# Reading a nanobody interface on SRP19

The surface this nanobody covers is mostly helical, with a short stretch of loop at one edge, and mixes charged side chains with small hydrophobic patches. It belongs to the signal recognition particle 19 kDa protein (SRP19) of an unclassified Candidatus Bathyarchaeota archaeon. All structures and binding effects described here come from computer prediction, and none has been measured at the bench.

Target sequence: MKRINGLVIWPAYIDSNKSRSQGRRIPRKLAVKAPKLDEIAKAAKELGFTPKIYPEKAYPRAPYEKSGVVIVTGKIKKTDFIKKLAAKILEARQARERFK

Starting nanobody: QVQLVESGGGLVQAGGSLRLSCAASGNSIFIINAGWYRQTPGSQRELVATIGNSDFGSAGNTNYVDSVKGRFTISGDNAKNTVYLQMSSLKPEDTAVYYCNLFAALLDADVRGNYWGQGTQVTVSS

Numbering runs sequentially along each chain rather than following an antibody scheme. Every substitution is in the binder, within its three binding loops, CDR1, CDR2 and CDR3. Each trial is compared with the parent sequence, meaning the best design up to that point.

## Trial 1

What is the predicted outcome of asparagine in place of Ser54 and isoleucine in place of Val111?

A reduction in binding. In the parent, Ser54 of CDR2 hydrogen-bonds to target Glu91, while Val111 of CDR3 grazes target Lys29 and Leu30. Both replacements are larger, but the variant has no reliable placement on the target, so neither can be singled out. The starting design remains the parent.

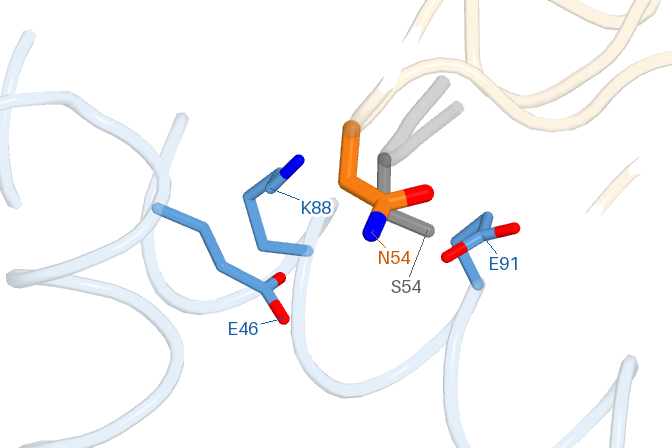
Asparagine (orange) in place of Ser54 (gray), overlaid on the parent pose near target Glu46, Lys88 and Glu91 (blue). Only one of the repeated predictions is pictured each time, with dashes for its possible hydrogen bonds; a bond that most other predictions lack is treated as absent in the text.

## Trial 2

Should a variant with proline in place of Asp110, glutamate in place of Val111 and lysine in place of Arg112 get priority?

No, predicted binding falls. In CDR3, Asp110 forms a salt bridge with target Lys83, and Arg112 hydrogen-bonds to the backbone of target Lys29 and Leu30. Proline removes the acid and lysine offers fewer hydrogen-bond donors, which may explain why no dependable pose emerges. The parent stays.

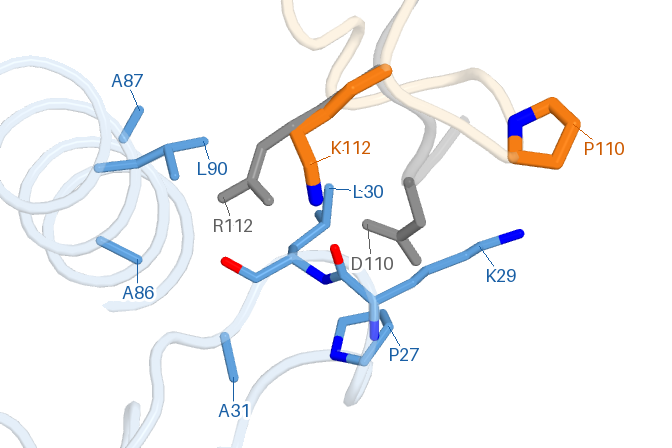
Lysine at 112 and proline at 110, overlaid on the parent pose near target Pro27, Lys29 and Leu30.

## Trial 3

Are tyrosine in place of Leu107 and glutamine in place of Asp110 predicted to improve on the parent sequence?

No, they are a step backward. Leu107 of CDR3 rests against target Lys83 and Lys84 and makes a backbone hydrogen bond with Lys83. A tyrosine ring may fit poorly there, and neutral glutamine cannot keep the salt bridge. The variant's pose is uncertain, and it is dropped.

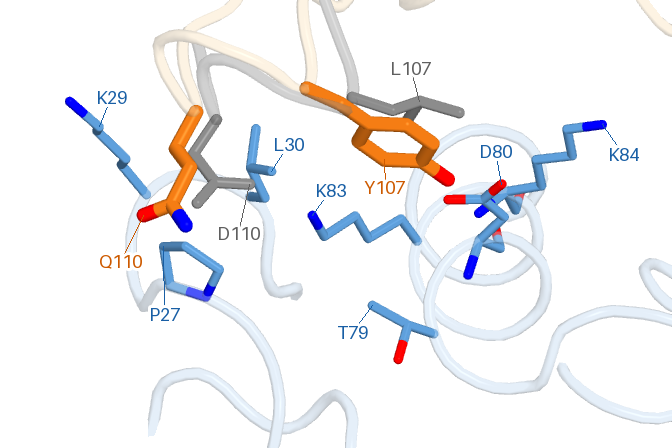
Tyrosine at 107 and glutamine at 110, overlaid on the parent pose near target Leu30, Lys83 and Lys84.

## Trial 4

Do asparagine in place of Asp110 and serine in place of both Val111 and Arg112 reduce predicted affinity?

Yes, they reduce it. Asparagine keeps aspartate's shape without its charge, and serine is probably too short to replace Arg112 against target Leu30 and Leu90. With no trustworthy pose, these remain inferences. The parent is kept.

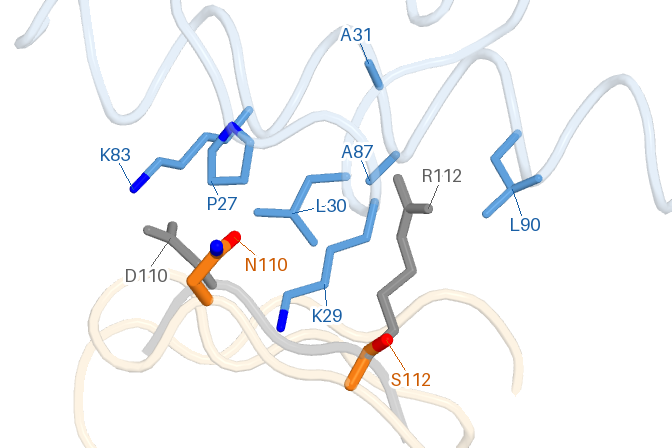
Serine at 112 and asparagine at 110, overlaid on the parent pose near target Leu30, Lys83 and Leu90.

## Trial 5

Do asparagine in place of Ser28, aspartate in place of Asn53 and serine in place of Val111 affect predicted binding at all?

Yes, they weaken it. Ser28 of CDR1 has no lasting contact and Val111 only a faint one, but Asn53 of CDR2 hydrogen-bonds to target Lys88. Aspartate could pair with that lysine, though target Glu91 nearby might repel it. No convincing pose settles the matter, and the parent stands.

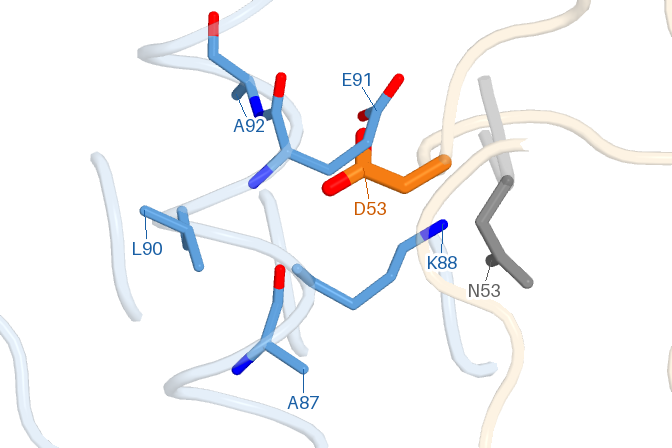
Aspartate at 53, overlaid on the parent pose near target Lys88 and Glu91.

## Trial 6

With valine in place of Ile32 and glutamate in place of Asp110 as the only differences, would predicted binding stay the same?

No, it would increase. Val32 of CDR1 keeps isoleucine's contacts with target Ala87 and Glu91 and adds Lys88. Glu110 retains the salt bridge to target Lys83 and the contacts with Pro27 and Leu30, and now also lies against Lys83. Both preserve the original chemistry while perhaps adjusting the fit. The pair is carried into the new parent.

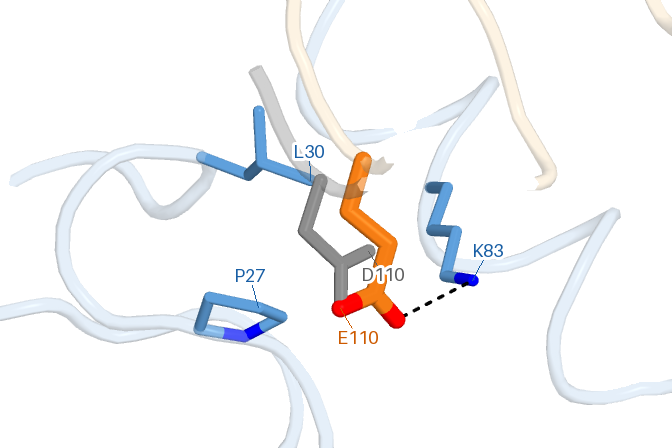
Glutamate at 110 with target Pro27, Leu30 and Lys83.

## Trial 7

What do threonine in place of Phe30, arginine in place of Ser54 and tryptophan in place of Leu107 do to predicted binding?

They reduce it greatly. Phe30 of CDR1 covers target Leu47, Lys84 and Lys88, an area threonine is unlikely to span. Ser54 now only brushes target Glu46 and Lys88, and arginine would bring positive charge near that lysine. Tryptophan may crowd Leu107's site. The variant cannot be placed reliably and is discarded.

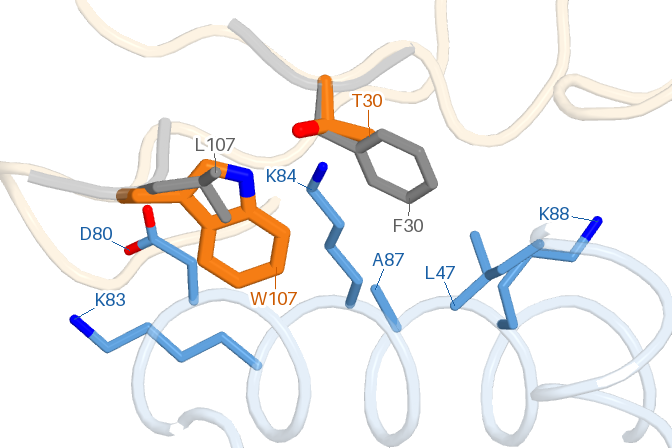
Tryptophan at 107 and threonine at 30, overlaid on the parent pose near target Leu47, Lys83, Lys84 and Lys88.

## Trial 8

Is a variant with glutamate in place of Ser54, arginine in place of Phe103 and threonine in place of Val111 worth prioritizing?

No, predicted binding falls sharply. Phe103 of CDR3 leans on target Glu91, while Ser54 and Val111 touch the target only lightly. Arginine could complement Glu91, and glutamate could complement target Lys88, yet no credible pose results. The contacts do not explain this loss, and the parent is unchanged.

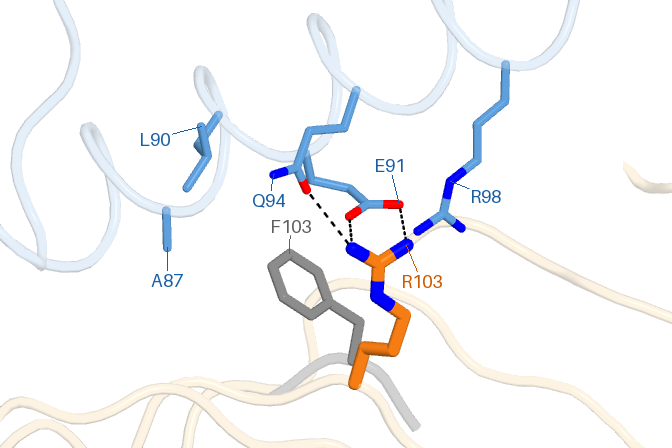
Arginine at 103 with target Leu90, Glu91 and Arg98.

## Trial 9

Are asparagine in place of Ser54, isoleucine in place of Phe103 and lysine in place of Arg112 a predicted improvement?

No, they are a large step backward. The ring against target Glu91 is gone, as is the arginine that grips the target backbone at Lys29 and Leu30. Positive charge alone may not suffice at 112, though three substitutions and an unresolved pose prevent a firm conclusion. The parent holds.

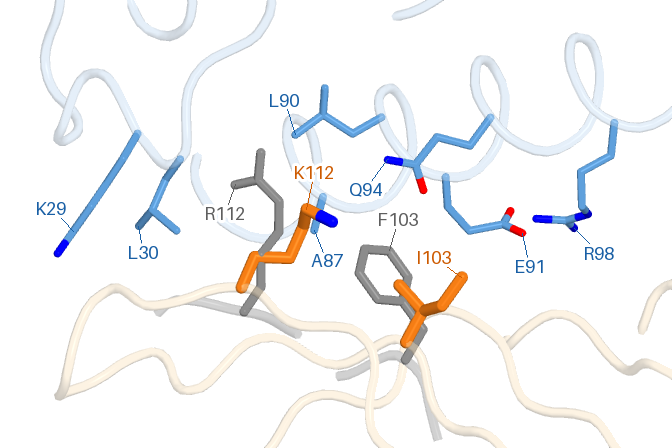
Lysine at 112 and isoleucine at 103 with target Lys29, Leu30, Leu90 and Glu91.

## Trial 10

Do leucine in place of Phe30, asparagine in place of Ser54 and aspartate in place of Glu110 lower predicted affinity?

Yes, considerably, and the binder's position becomes uncertain. Aspartate already bridges to target Lys83 in the starting design, so suspicion falls more on the smaller side chain against target Leu47, or on Asn54, which now appears in three losing variants. None of these substitutions is kept.

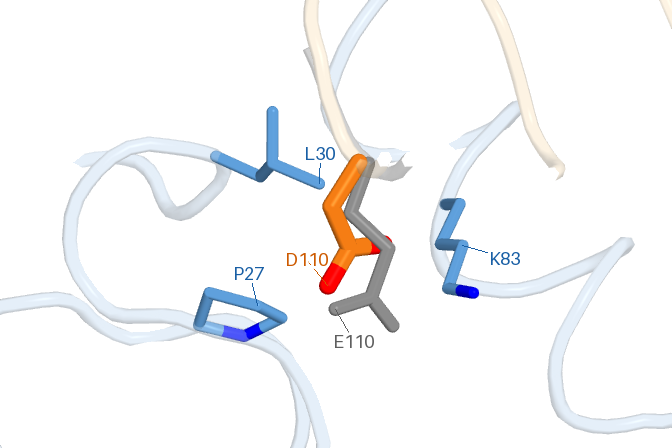
Aspartate at 110, overlaid on the parent pose near target Pro27, Leu30 and Lys83.

## Trial 11

Do phenylalanine in place of Val32, tyrosine in place of Glu110 and phenylalanine in place of Arg112 make any predicted difference?

Yes, they weaken binding greatly. The rings at 110 and 112 can reproduce neither the salt bridge to target Lys83 nor arginine's backbone hydrogen bonds. The ring at 32 may be too bulky against target Ala87. No secure pose is found, and the parent remains.

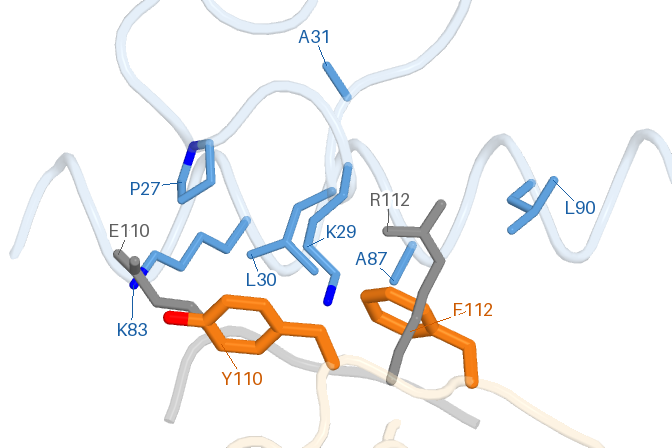
Phenylalanine at 112 and tyrosine at 110 with target Pro27, Leu30, Lys83 and Leu90.

## Trial 12

With leucine in place of Ile29, glutamate in place of Ser54 and serine in place of Asp55, would predicted binding remain the same?

No, it would increase greatly. Where serine made glancing contact, Glu54 forms a salt bridge with target Lys88 and lies against Glu46, despite their like charges. Binder Arg112 also gains contact with target Ala87. Positions 29 and 55 make no persistent contact before or after, though removing the neighboring acid may help CDR2 accommodate Glu54. All three substitutions enter the new parent, with the credit undivided.

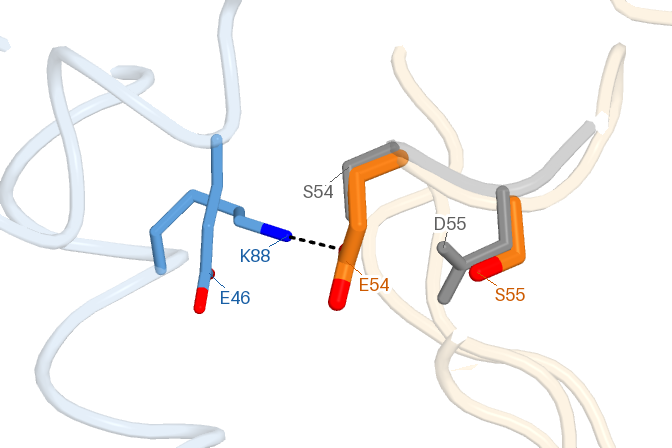
Glutamate at 54 and serine at 55 with target Glu46 and Lys88.

## Trial 13

What is the predicted outcome of arginine in place of Phe103, valine in place of Ala105 and threonine in place of Val111?

An improvement. Arg103 trades phenylalanine's packing on target Leu90 and Glu91 for a salt bridge with Glu91, although it sits near target Arg98. In CDR3, Val105 newly grazes target Ala87, and Thr111 keeps valine's light contacts. Elsewhere, binder Asn63, Glu110 and Arg112 lose contact with target Phe99, Leu30 and Ala87, respectively.

This variant becomes the parent. It contains all three substitutions that lose in trial 8, so their value evidently depends on the surrounding sequence.

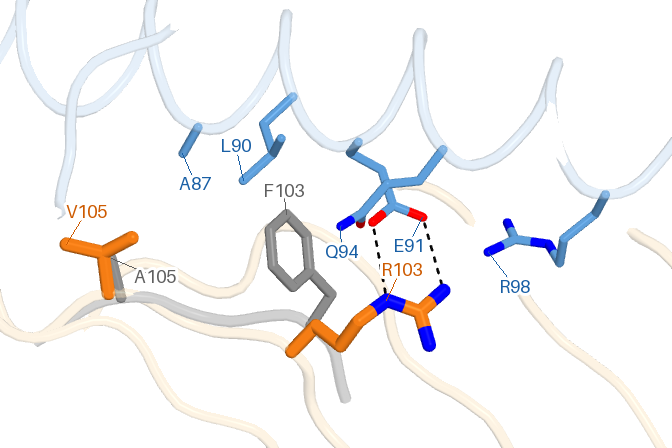
Arginine at 103 and valine at 105 with target Ala87, Glu91 and Arg98.

## Trial 14

Should isoleucine in place of Val32 and serine in place of Glu54 be prioritized?

No, predicted binding falls. Ile32 still meets target Ala87 and Glu91 but loses Lys88. Ser54 touches target Glu46 but cannot form the salt bridge. Both reversions give up contact with Lys88, a plausible shared cause, and the parent is retained.

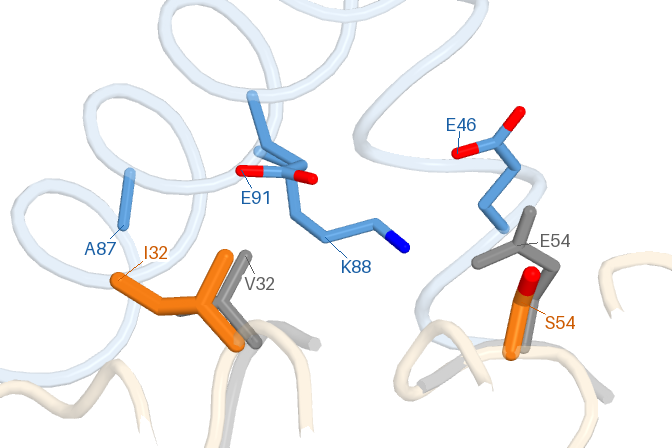
Isoleucine at 32 and serine at 54 with target Glu46, Ala87, Lys88 and Glu91.

## Trial 15

Are isoleucine in place of Glu54 and aspartate in place of Glu110 predicted to improve on the parent sequence?

No, the two designs are roughly equal. Ile54 has no lasting contact, losing both the bridge to target Lys88 and the like-charge encounter with Glu46. Asp110 keeps the bridge to target Lys83, touches Leu30 and makes a backbone hydrogen bond with Lys29.

Binder Val32 and Gly52 gain backbone hydrogen bonds to target Lys88, Asn53 bonds to the backbone of target Glu46, and binder Asp108 is no longer close to target Asp80. These gains may offset the lost bridge, which appears replaceable. The parent stays.

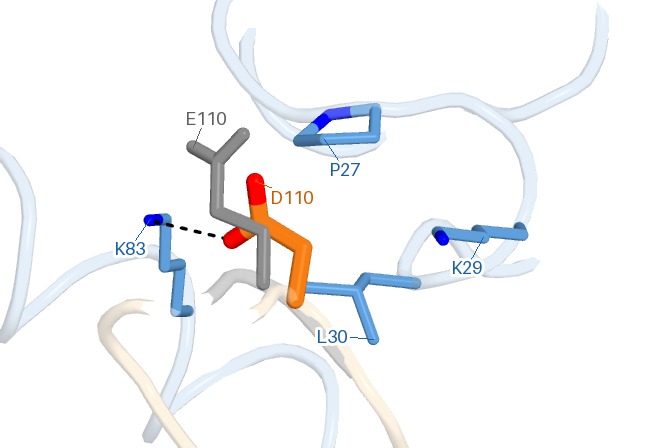
Aspartate at 110 with target Pro27, Lys29, Leu30 and Lys83.

## Trial 16

Do tyrosine in place of Arg103 and glutamine in place of Arg112 reduce predicted affinity?

Yes, by a wide margin. Tyr103 rests on target Glu91 without a salt bridge. Gln112 keeps the hydrogen bond to the target Lys29 backbone but packs against Leu30 instead of Leu90. The lost charge pair and the shorter reach at 112 could both contribute. Both arginines stay in the parent.

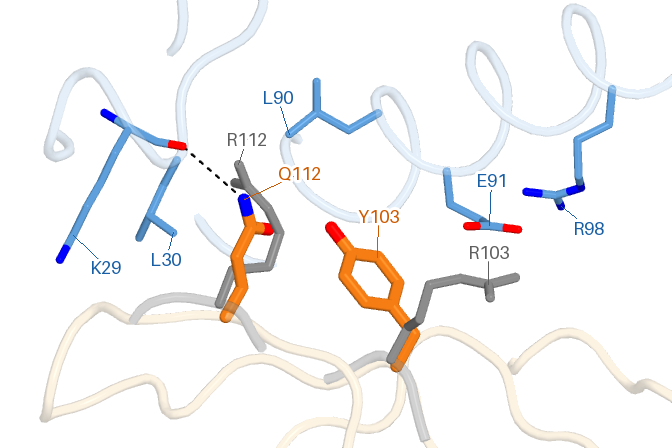
Glutamine at 112 and tyrosine at 103 with target Lys29, Leu30, Leu90 and Glu91.

## Trial 17

Do serine in place of Phe30, proline in place of Val32 and glutamate in place of Asp108 change predicted binding at all?

Yes, they weaken it severely. Ser30 keeps only target Lys84, giving up Leu47 and Lys88, and Pro32 loses target Glu91. Binder Glu54 also loses its contacts, including the salt bridge. Glu108 in CDR3 avoids the like charge of target Asp80, and binder Gly52 and Ser55 gain hydrogen bonds, but apparently these do not make up for the losses. The variant is set aside.

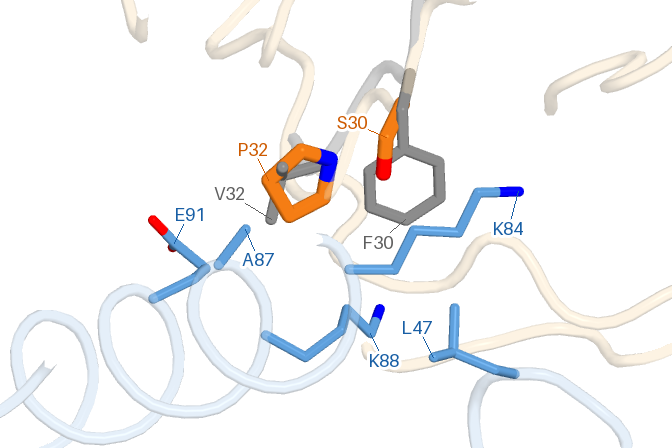
Proline at 32 and serine at 30 with target Leu47, Lys84, Lys88 and Glu91.

## Trial 18

With tryptophan in place of Phe30 and tyrosine in place of both Glu54 and Arg103, would predicted binding hold steady?

No, it would decrease steeply. The tyrosines remove the charges that pair with target Lys88 and Glu91, and tryptophan may overfill the site by target Leu47. Without a believable pose, these effects cannot be separated. The parent is unchanged.

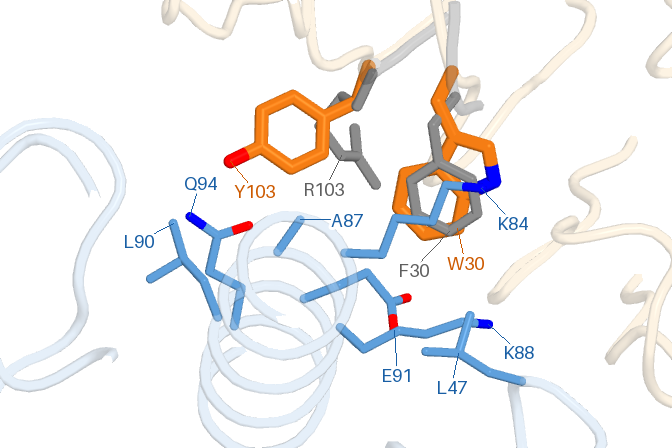
Tryptophan at 30 and tyrosine at 103 with target Leu47, Lys88 and Glu91.

## Trial 19

What is the predicted outcome of leucine in place of Asn33, glutamine in place of Leu107 and phenylalanine in place of Glu110?

A large reduction. Leucine cannot make the side-chain hydrogen bond expected of CDR1's Asn33, which in this parent bonds to target Glu91. Glutamine makes the side chain against target Asp80, Lys83 and Lys84 polar, and phenylalanine removes Lys83's charged partner. Any of these might explain the ill-defined pose. The parent stands.

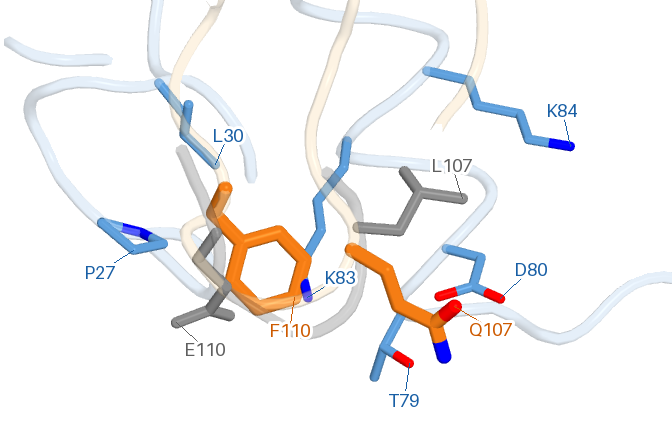
Phenylalanine at 110 and glutamine at 107, overlaid on the parent pose near target Pro27, Asp80, Lys83 and Lys84.

## The resulting design

The best design is the variant from trial 13, which also carries the substitutions of trials 6 and 12. Its interface is confidently modelled, and it is predicted to bind far better than the starting nanobody.

Final sequence: QVQLVESGGGLVQAGGSLRLSCAASGNSLFIVNAGWYRQTPGSQRELVATIGNESFGSAGNTNYVDSVKGRFTISGDNAKNTVYLQMSSLKPEDTAVYYCNLRAVLLDAETRGNYWGQGTQVTVSS

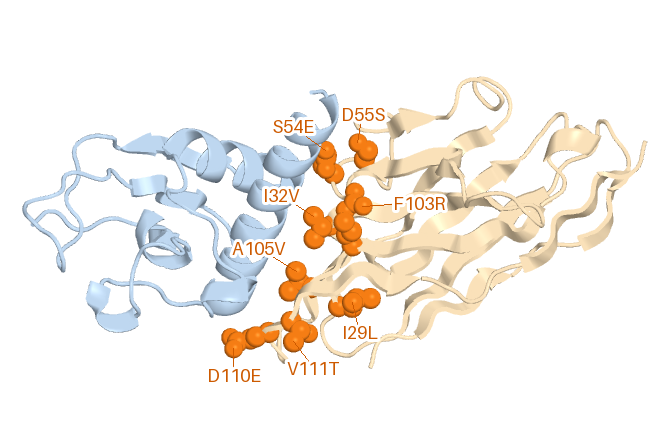
The whole final complex, with the target pale blue, the binder pale orange and side chains that differ from the start as orange spheres.

## What this target wants

The predictions favor a hydrophobic center flanked by complementary charges, although every trial combines substitutions, so each preference is an inference. Binder Phe30, Val32 and Leu107 supply the packing against target Leu47, Ala87 and the long side chains of Lys83, Lys84 and Lys88. These positions appear to need a phenyl ring, a small branched side chain and a medium aliphatic one, respectively.

Around them, the predictions favor an acid at 110, either glutamate or aspartate, for target Lys83, and arginine at 112 for the target Lys29 backbone and Leu90. Asn33 and Arg103 suit target Glu91. Glutamate at 54 pairs with target Lys88, though backbone hydrogen bonds may stand in for it.

The predictions disfavor neutralizing position 110, replacing Phe30 or Arg112, and adding aromatic bulk at 32 or 107. They also caution against judging a substitution apart from its sequence, since the same charged residues can accompany a loss in one parent and a gain in another.